Refining an antibody Fv against an SCP2 domain protein

The target is an SCP2 domain-containing protein from Bacillaceae. Its binding site is largely helical, with adjoining loops, and mixes methionines, leucines and a tyrosine with several lysines.

Target sequence: MAINFVDQSIDEIWEQITRMMNKHPDPHQDSECVYQFDLSGEINGTYQLILNKGRVSVEKGAPYNSECRIAMDFNEFKQLLFGCLNSTKAYMMGKIKVDGSLGLALKLEMLMKKYKDNYC

Starting antibody Fv: VH: EVQLVESGGGLVKPGGSLRLSCAASGFTFSFYWMNWVRQAPGKGLEWVGRIDNYLPDYPTDYAAPVKGRFTISRDDSKNTLYLQMNSLKSEDTAVYYCTTTTFDDEHILGFKYWGQGTLVTVSS VL: QSVLTQPPSVSGAPGQRVTISCTGSSSNLGAGALVYWYQQLPGTAPKLIIYGNSNRLSGVPDRFSASKSGPSASLAITGLQAEDEADYYCQSPDDSDDQWYVFGTGTKVTVL

In silico complex, binder last:
Amino acid sequence: MAINFVDQSIDEIWEQITRMMNKHPDPHQDSECVYQFDLSGEINGTYQLILNKGRVSVEKGAPYNSECRIAMDFNEFKQLLFGCLNSTKAYMMGKIKVDGSLGLALKLEMLMKKYKDNYC
Amino acid sequence: EVQLVESGGGLVKPGGSLRLSCAASGFTFSFYWMNWVRQAPGKGLEWVGRIDNYLPDYPTDYAAPVKGRFTISRDDSKNTLYLQMNSLKSEDTAVYYCTTTTFDDEHILGFKYWGQGTLVTVSS
Amino acid sequence: QSVLTQPPSVSGAPGQRVTISCTGSSSNLGAGALVYWYQQLPGTAPKLIIYGNSNRLSGVPDRFSASKSGPSASLAITGLQAEDEADYYCQSPDDSDDQWYVFGTGTKVTVL
Repeated sequence: MAINFVDQSIDEIWEQITRMMNKHPDPHQDSECVYQFDLSGEINGTYQLILNKGRVSVEKGAPYNSECRIAMDFNEFKQLLFGCLNSTKAYMMGKIKVDGSLGLALKLEMLMKKYKDNYC
Repeated sequence: EVQLVESGGGLVKPGGSLRLSCAASGFTFSFYWMNWVRQAPGKGLEWVGRIDNYLPDYPTDYAAPVKGRFTISRDDSKNTLYLQMNSLKSEDTAVYYCTTTTFDDEHILGFKYWGQGTLVTVSS
Repeated sequence: QSVLTQPPSVSGAPGQRVTISCTGSSSNLGAGALVYWYQQLPGTAPKLIIYGNSNRLSGVPDRFSASKSGPSASLAITGLQAEDEADYYCQSPDDSDDQWYVFGTGTKVTVL
């Protein structure tokens, strides 16, 4: 079933994403890292996505050290989480800024595409 | 040492077809996003199209003047990039370069490695 | 449809400074896109010299510098030398439907 992510709040998006990733852990069972999102635009705030060997959680704020901090607006954030963003183009267009590992941002893009259930 | 070598250029009549190849060596080809860029004689550079390295579909994108007529493909087992050109027009006359976007420093992301080009002439 | 506009030519005497402008649109530099610069010596393939607005590739002399402000970018060559005589292109990603990348119109640098 296709999901209309245009109408979802950030809390609904995080709940949907974390539930899906925890239900199907195989794509991230070997991952151990912390992603940080510094969001702007419709939503302003900081969130961390924590991958811990097949377990996924989200924290508001920045309680942990992060290897990959991504500054982006909420629209690009939705596209990333629903597997619809080309991170390389977004970086070159200045739509996202990456502090730390761009390689981890690319890995996250590839991971989210494995859960893709939305039409872009 | 990185090498990109284009081949397959030549003279072809309007409406004809031609297939270009780009042989790559000195790097792990499957890690690279590949592009075709062309330069008409005495003119500037023009991006033609790209191909991603994401299996299995290898996403492609094309500039408007060539969309629907040109097809980019790659064979990672042969370290070779291809450009199939159909329905050729005189405005397609150019030196065609293959080039790369990514590998060494992910933050660079420019067209870092270039071949020396192959000339395609479309003339009656 | 989008192009990056450059002057067709600039010239300078040895040791002088020349600048090459590059002006984009809201689908590229005006949207915040990064700019890249290429040098093309006569009869050769282009060579990337500047990436990410202002960073020199390894081996590029520090007399080459670049900057970007809004929809405009600039490449400067100080201490102009005979070997700098070449064509120079800016390049950027582009968000237009029919383009992923756009090149500038090119600038011939002549050393007098």

All structures and binding effects here are computed rather than measured. Numbering is sequential along each chain, not by an antibody scheme.

At the start, light-chain loops gather around target K89, M92 and M93, while heavy-chain loops reach target T88, Y91, L102 and M110. Each step makes replacements in the baseline, the best design so far, and is judged against it.

The first step combines heavy-chain F103Y and E106R with light-chain P93A. In silico, these should raise affinity, and they enter the baseline. Neither old heavy-chain residue has a steady partner, whereas Y103 rests against target L102 and L106, and R106 forms a salt bridge with target D99, which glutamate would repel. Light-chain A93 keeps the proline's contacts with target M92 and M93. Heavy-chain D105 also gains a backbone hydrogen bond to target L102. No single replacement can take the credit.

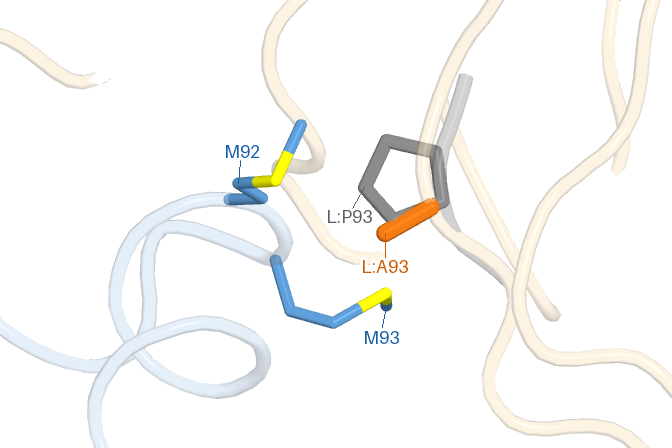
Light-chain P93A beside target M92 and M93, with the old side chain gray, the new one orange and target residues blue. The close-ups each come from a single predicted structure, whose polar contacts are dashed; only those that persist from model to model count as bonds in the text.

With heavy-chain H107P and light-chain Q99D, the modelled binder engages the target far less strongly than the baseline. The proline lies against target L102, G103 and L106, where histidine only grazed Y91 and L102, but heavy-chain D105 loses its backbone bond and heavy-chain I108 leaves target T88 and Y91. Proline's rigidity may reshape the loop. Light-chain position 99 only brushes target K89 either way.

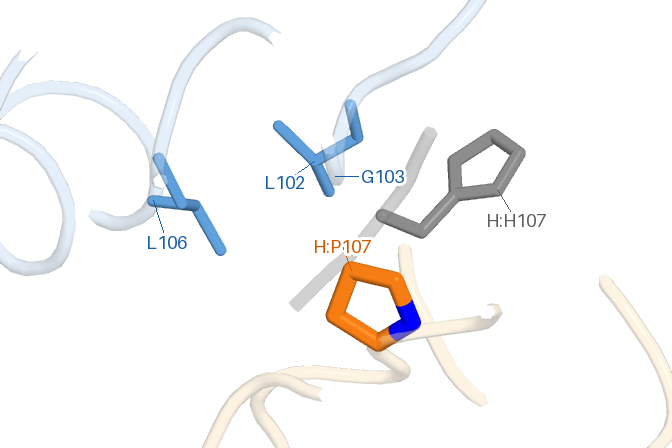
Heavy-chain H107P near target L102, G103 and L106, with the old binder laid onto the new pose.

For heavy-chain Y54G with light-chain G32F, we'd expect much weaker binding. Glycine gives up the tyrosine's contact with target K113 and scarcely reaches M110, while phenylalanine settles against target G94. Either the lost ring or the added bulk could be responsible.

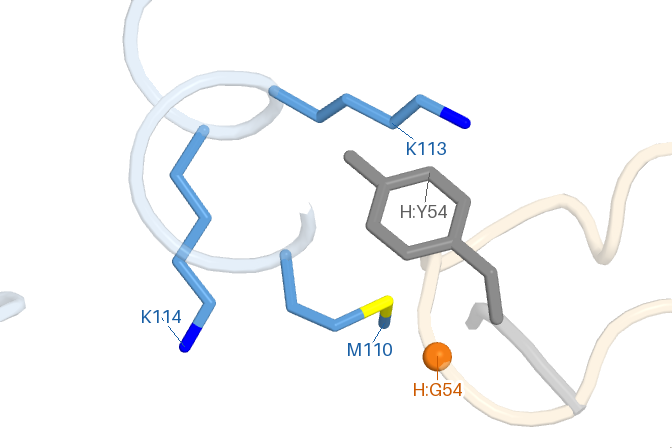
Heavy-chain Y54G near target M110, K113 and K114.

Heavy-chain F31D with L109I is predicted to improve binding, and both are carried forward. Neither position touches the target steadily, before or after, so direct contacts do not explain the gain. It may be indirect: heavy-chain Y103 now meets target G103, and heavy-chain R106 gains a backbone hydrogen bond to target Y91.

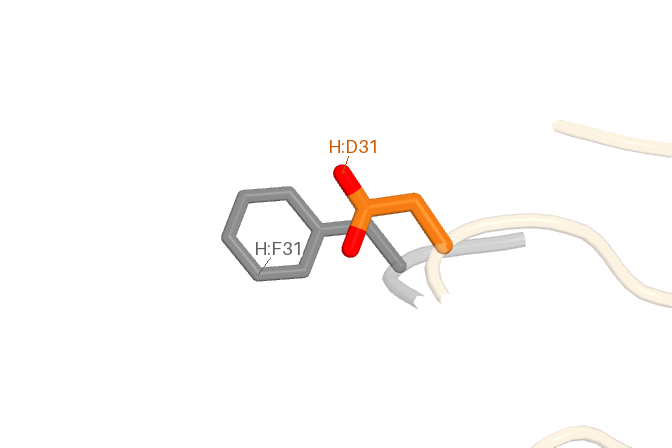
Heavy-chain F31D, with no target residue close enough to be drawn.

After heavy-chain Y103P and I108E with light-chain G32A, predicted binding is far weaker. In the baseline, the tyrosine covers target L102, G103 and L106, and the isoleucine covers target T88, Y91 and M92. The variant cannot be placed reliably, so its contacts are unknown, though losing cover over this largely nonpolar surface is a plausible cost.

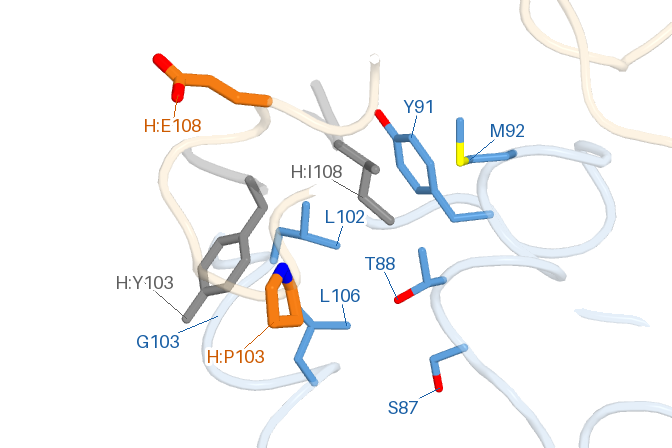
Heavy-chain Y103P and I108E laid onto the earlier design's pose, near target T88, Y91, M92, L102 and L106.

The computed affinity of heavy-chain I108T with light-chain D95A and Y101I comes out far behind. The smaller, polar threonine only skims target Y91 and L102. Light-chain A95 loses the salt bridge to target K95 and the contact with M93, and light-chain I101 hardly reaches target M92, which the tyrosine pressed against. These losses cannot be weighed separately.

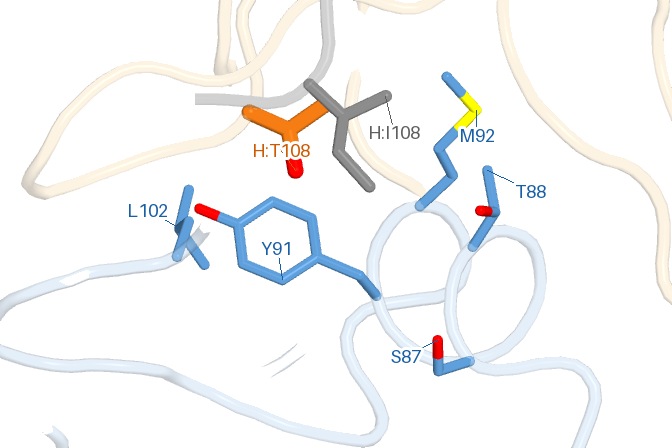
Heavy-chain I108T near target T88, Y91, M92 and L102.

In silico, heavy-chain W33E alone should raise affinity, and it joins the baseline. Tryptophan lay against target T88 and L106, while glutamate has no steady partner. Elsewhere, heavy-chain D52 gains a hydrogen bond to target N86, heavy-chain Y54 bonds to the backbone of target K113, and heavy-chain I108 reaches target L102, although the contacts gained with F31D and L109I disappear. Removing the bulky ring may let neighbouring loops sit better.

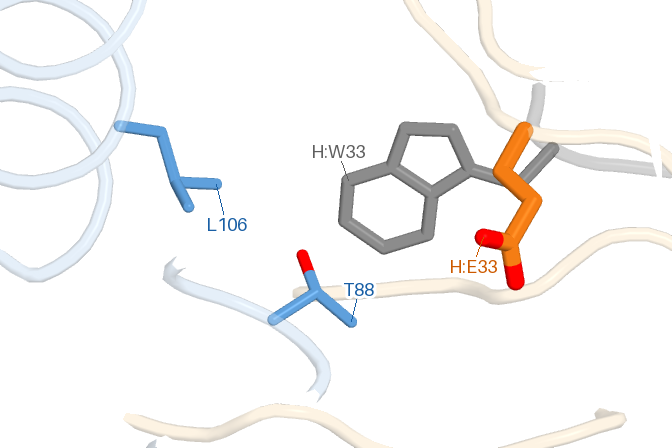
Heavy-chain W33E near target T88 and L106.

Carrying heavy-chain D104T with light-chain G32L and A33F, the binder is predicted to engage far less strongly. The threonine and leucine stay as marginal as the residues they replace. Light-chain F33 still touches target M93 but lacks alanine's backbone hydrogen bond to it, and heavy-chain D52 loses target N86. Larger side chains may keep this light-chain backbone from approaching closely.

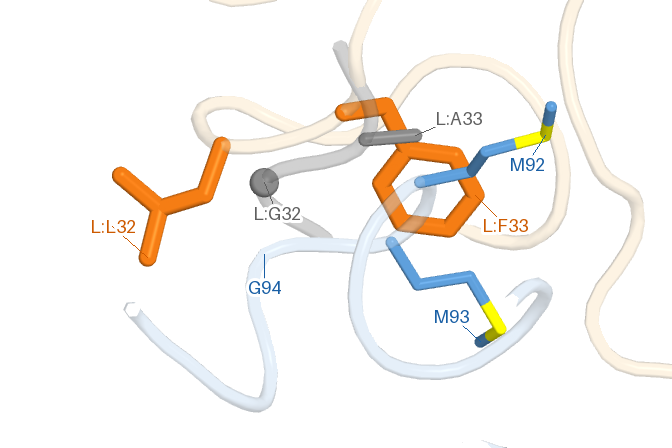
Light-chain A33F and G32L beside target M92, M93 and G94.

For heavy-chain Y103F, we'd expect binding on par with the baseline's, so tyrosine stays. Both rings lean on target L106, suggesting that the hydroxyl adds little here. This reversal also cautions against crediting the first step's gain to F103Y.

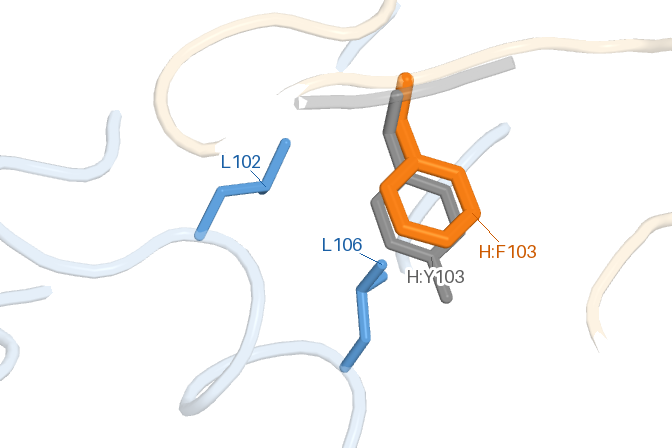
Heavy-chain Y103F near target L102 and L106.

Heavy-chain I108P with light-chain D95N is expected to impair binding. Proline keeps target Y91 and L102 but lets go of T88 and M92. Asparagine still meets target M93 but, being neutral, cannot form the salt bridge to K95. Either loss could matter.

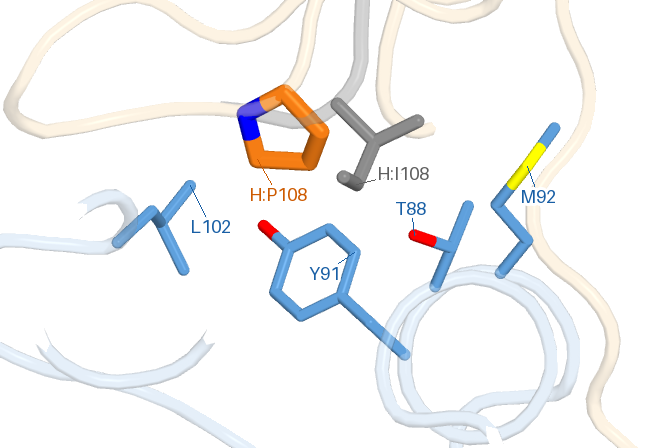
Heavy-chain I108P near target T88, Y91, M92 and L102.

Modelled binding after heavy-chain I108E alone is weaker. Isoleucine spans target T88, Y91, M92 and L102, whereas glutamate merely grazes L102. This step isolates the position and suggests that a charged side chain suits the hydrophobic patch poorly.

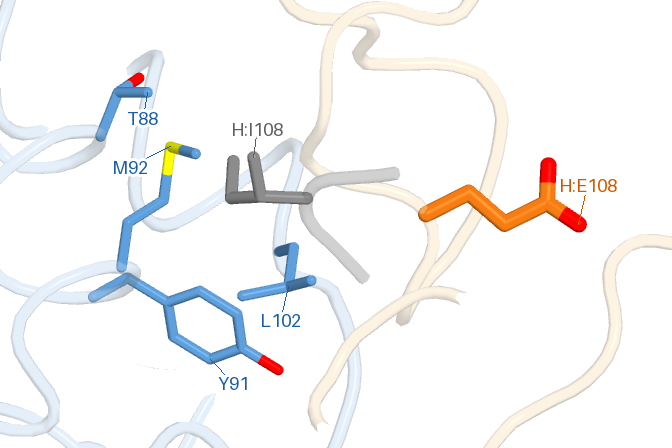
Heavy-chain I108E near target T88, Y91, M92 and L102.

The predicted affinity of heavy-chain I108Y with light-chain G32M comes out far behind. Tyrosine keeps the isoleucine's partners except target M92. Methionine presses on target G94, which glycine only brushed, and light-chain A33 loses its backbone bond to target M93. Crowding of that light-chain loop is again a possible cause.

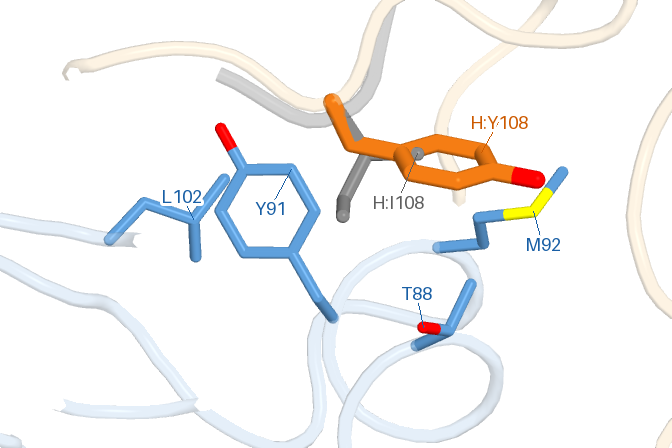
Heavy-chain I108Y near target T88, Y91, M92 and L102.

In silico, heavy-chain D104Y should lower affinity. Aspartate hardly reached target L102, while tyrosine contacts target G103 and K107 and hydrogen-bonds to the latter. However, heavy-chain D105 loses its backbone bond, and heavy-chain I108 loses target T88 and Y91 as its neighbour I109 moves onto the patch. As with H107P, new contacts apparently fail to repay a rearranged loop.

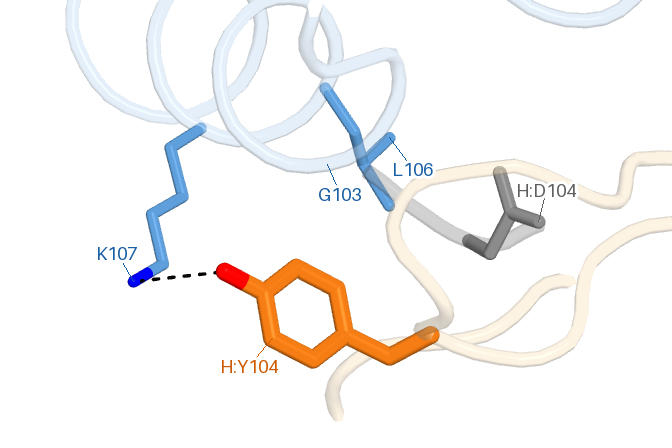
Heavy-chain D104Y near target G103, L106 and K107, with the old binder laid onto the new pose.

With heavy-chain I108Y and light-chain D95F, the modelled binder engages the target far less strongly. Tyrosine keeps all the isoleucine's partners and adds a hydrogen bond to target T88. Phenylalanine meets target K89 and M93 but forfeits the K95 salt bridge. Heavy-chain Y54 also loses its bond to target K113, and light-chain Y101 leaves target M92, so the larger rings may disturb the wider fit.

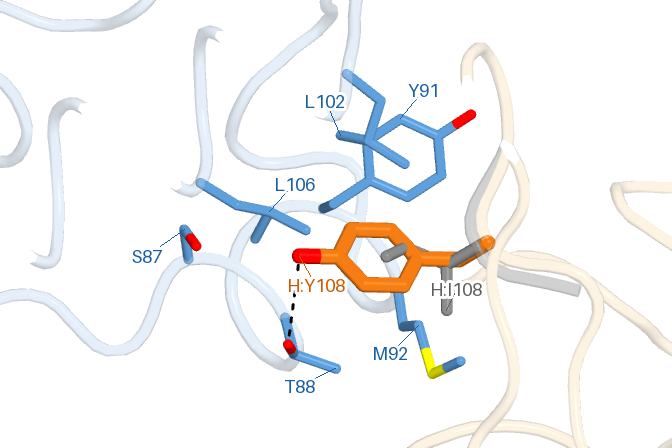
Heavy-chain I108Y near target T88, Y91, M92, L102 and L106.

For heavy-chain R106Q, we'd expect binding to match the baseline's, and arginine stays. By now the arginine lacks its earlier salt bridge and only skims target Y91, G100 and L102. Glutamine hydrogen-bonds to the backbone of target G100, without evident benefit.

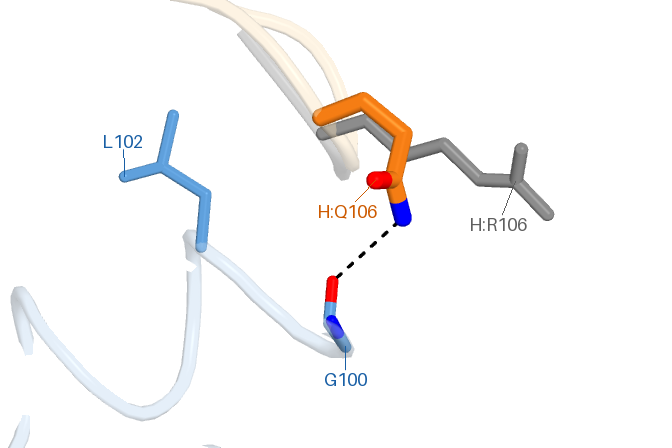
Heavy-chain R106Q near target G100 and L102.

Heavy-chain R106F with light-chain Q91F is predicted to leave binding about the same, and the baseline stands. Before and after, the heavy-chain position only brushes target Y91, G100 and L102, and the light-chain position only brushes target M92. Such loose contact may explain the tolerance.

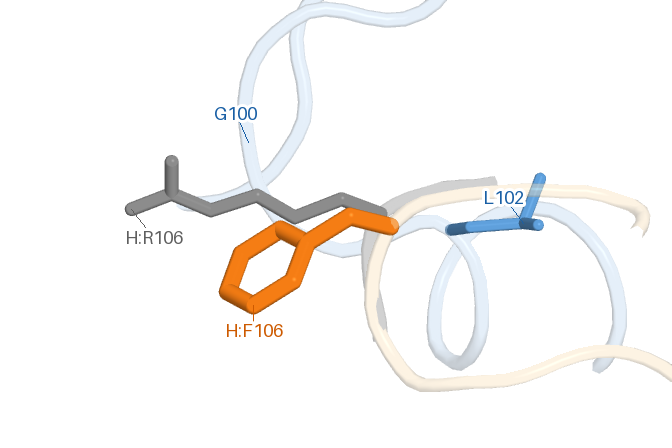
Heavy-chain R106F near target G100 and L102.

The best design overall carries heavy-chain F31D, W33E, F103Y, E106R and L109I with light-chain P93A. It is predicted to bind far better than the starting Fv, with a confidently modelled interface.

Final sequence: VH: EVQLVESGGGLVKPGGSLRLSCAASGFTFSDYEMNWVRQAPGKGLEWVGRIDNYLPDYPTDYAAPVKGRFTISRDDSKNTLYLQMNSLKSEDTAVYYCTTTTYDDRHIIGFKYWGQGTLVTVSS VL: QSVLTQPPSVSGAPGQRVTISCTGSSSNLGAGALVYWYQQLPGTAPKLIIYGNSNRLSGVPDRFSASKSGPSASLAITGLQAEDEADYYCQSADDSDDQWYVFGTGTKVTVL

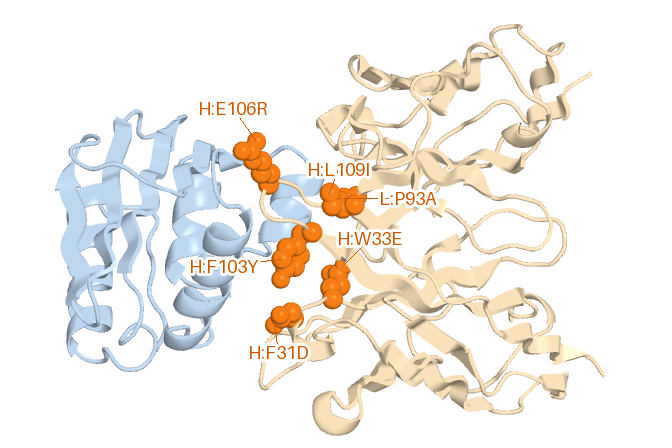
The whole final complex, with the target pale blue, the binder pale orange and side chains that differ from the start as orange spheres.

For this target, the predictions favor a branched hydrophobic side chain at heavy-chain 108, covering target T88, Y91, M92 and L102. Every variant replacing that isoleucine falls behind, although only glutamate is tried alone. They also favor keeping a ring at heavy-chain 103 against target L106, heavy-chain Y54 against target M110 and K113, and the hydrogen bonds from heavy-chain D52 and D105 to target N86 and L102. Heavy-chain 33 does better with glutamate than tryptophan, while heavy-chain 106 accepts varied chemistry.

The favored design surrounds target M92 and M93 with light-chain A33, L34, Y36, A93 and Y101, meets target K89 with light-chain D94 and W100, and pairs target K95 with acidic light-chain D95. The predictions argue against enlarging light-chain G32 or A33 or removing the D95 charge, though that evidence comes only from combined replacements. They also discourage adding contacts that pull heavy-chain D105 and I108 away from their partners.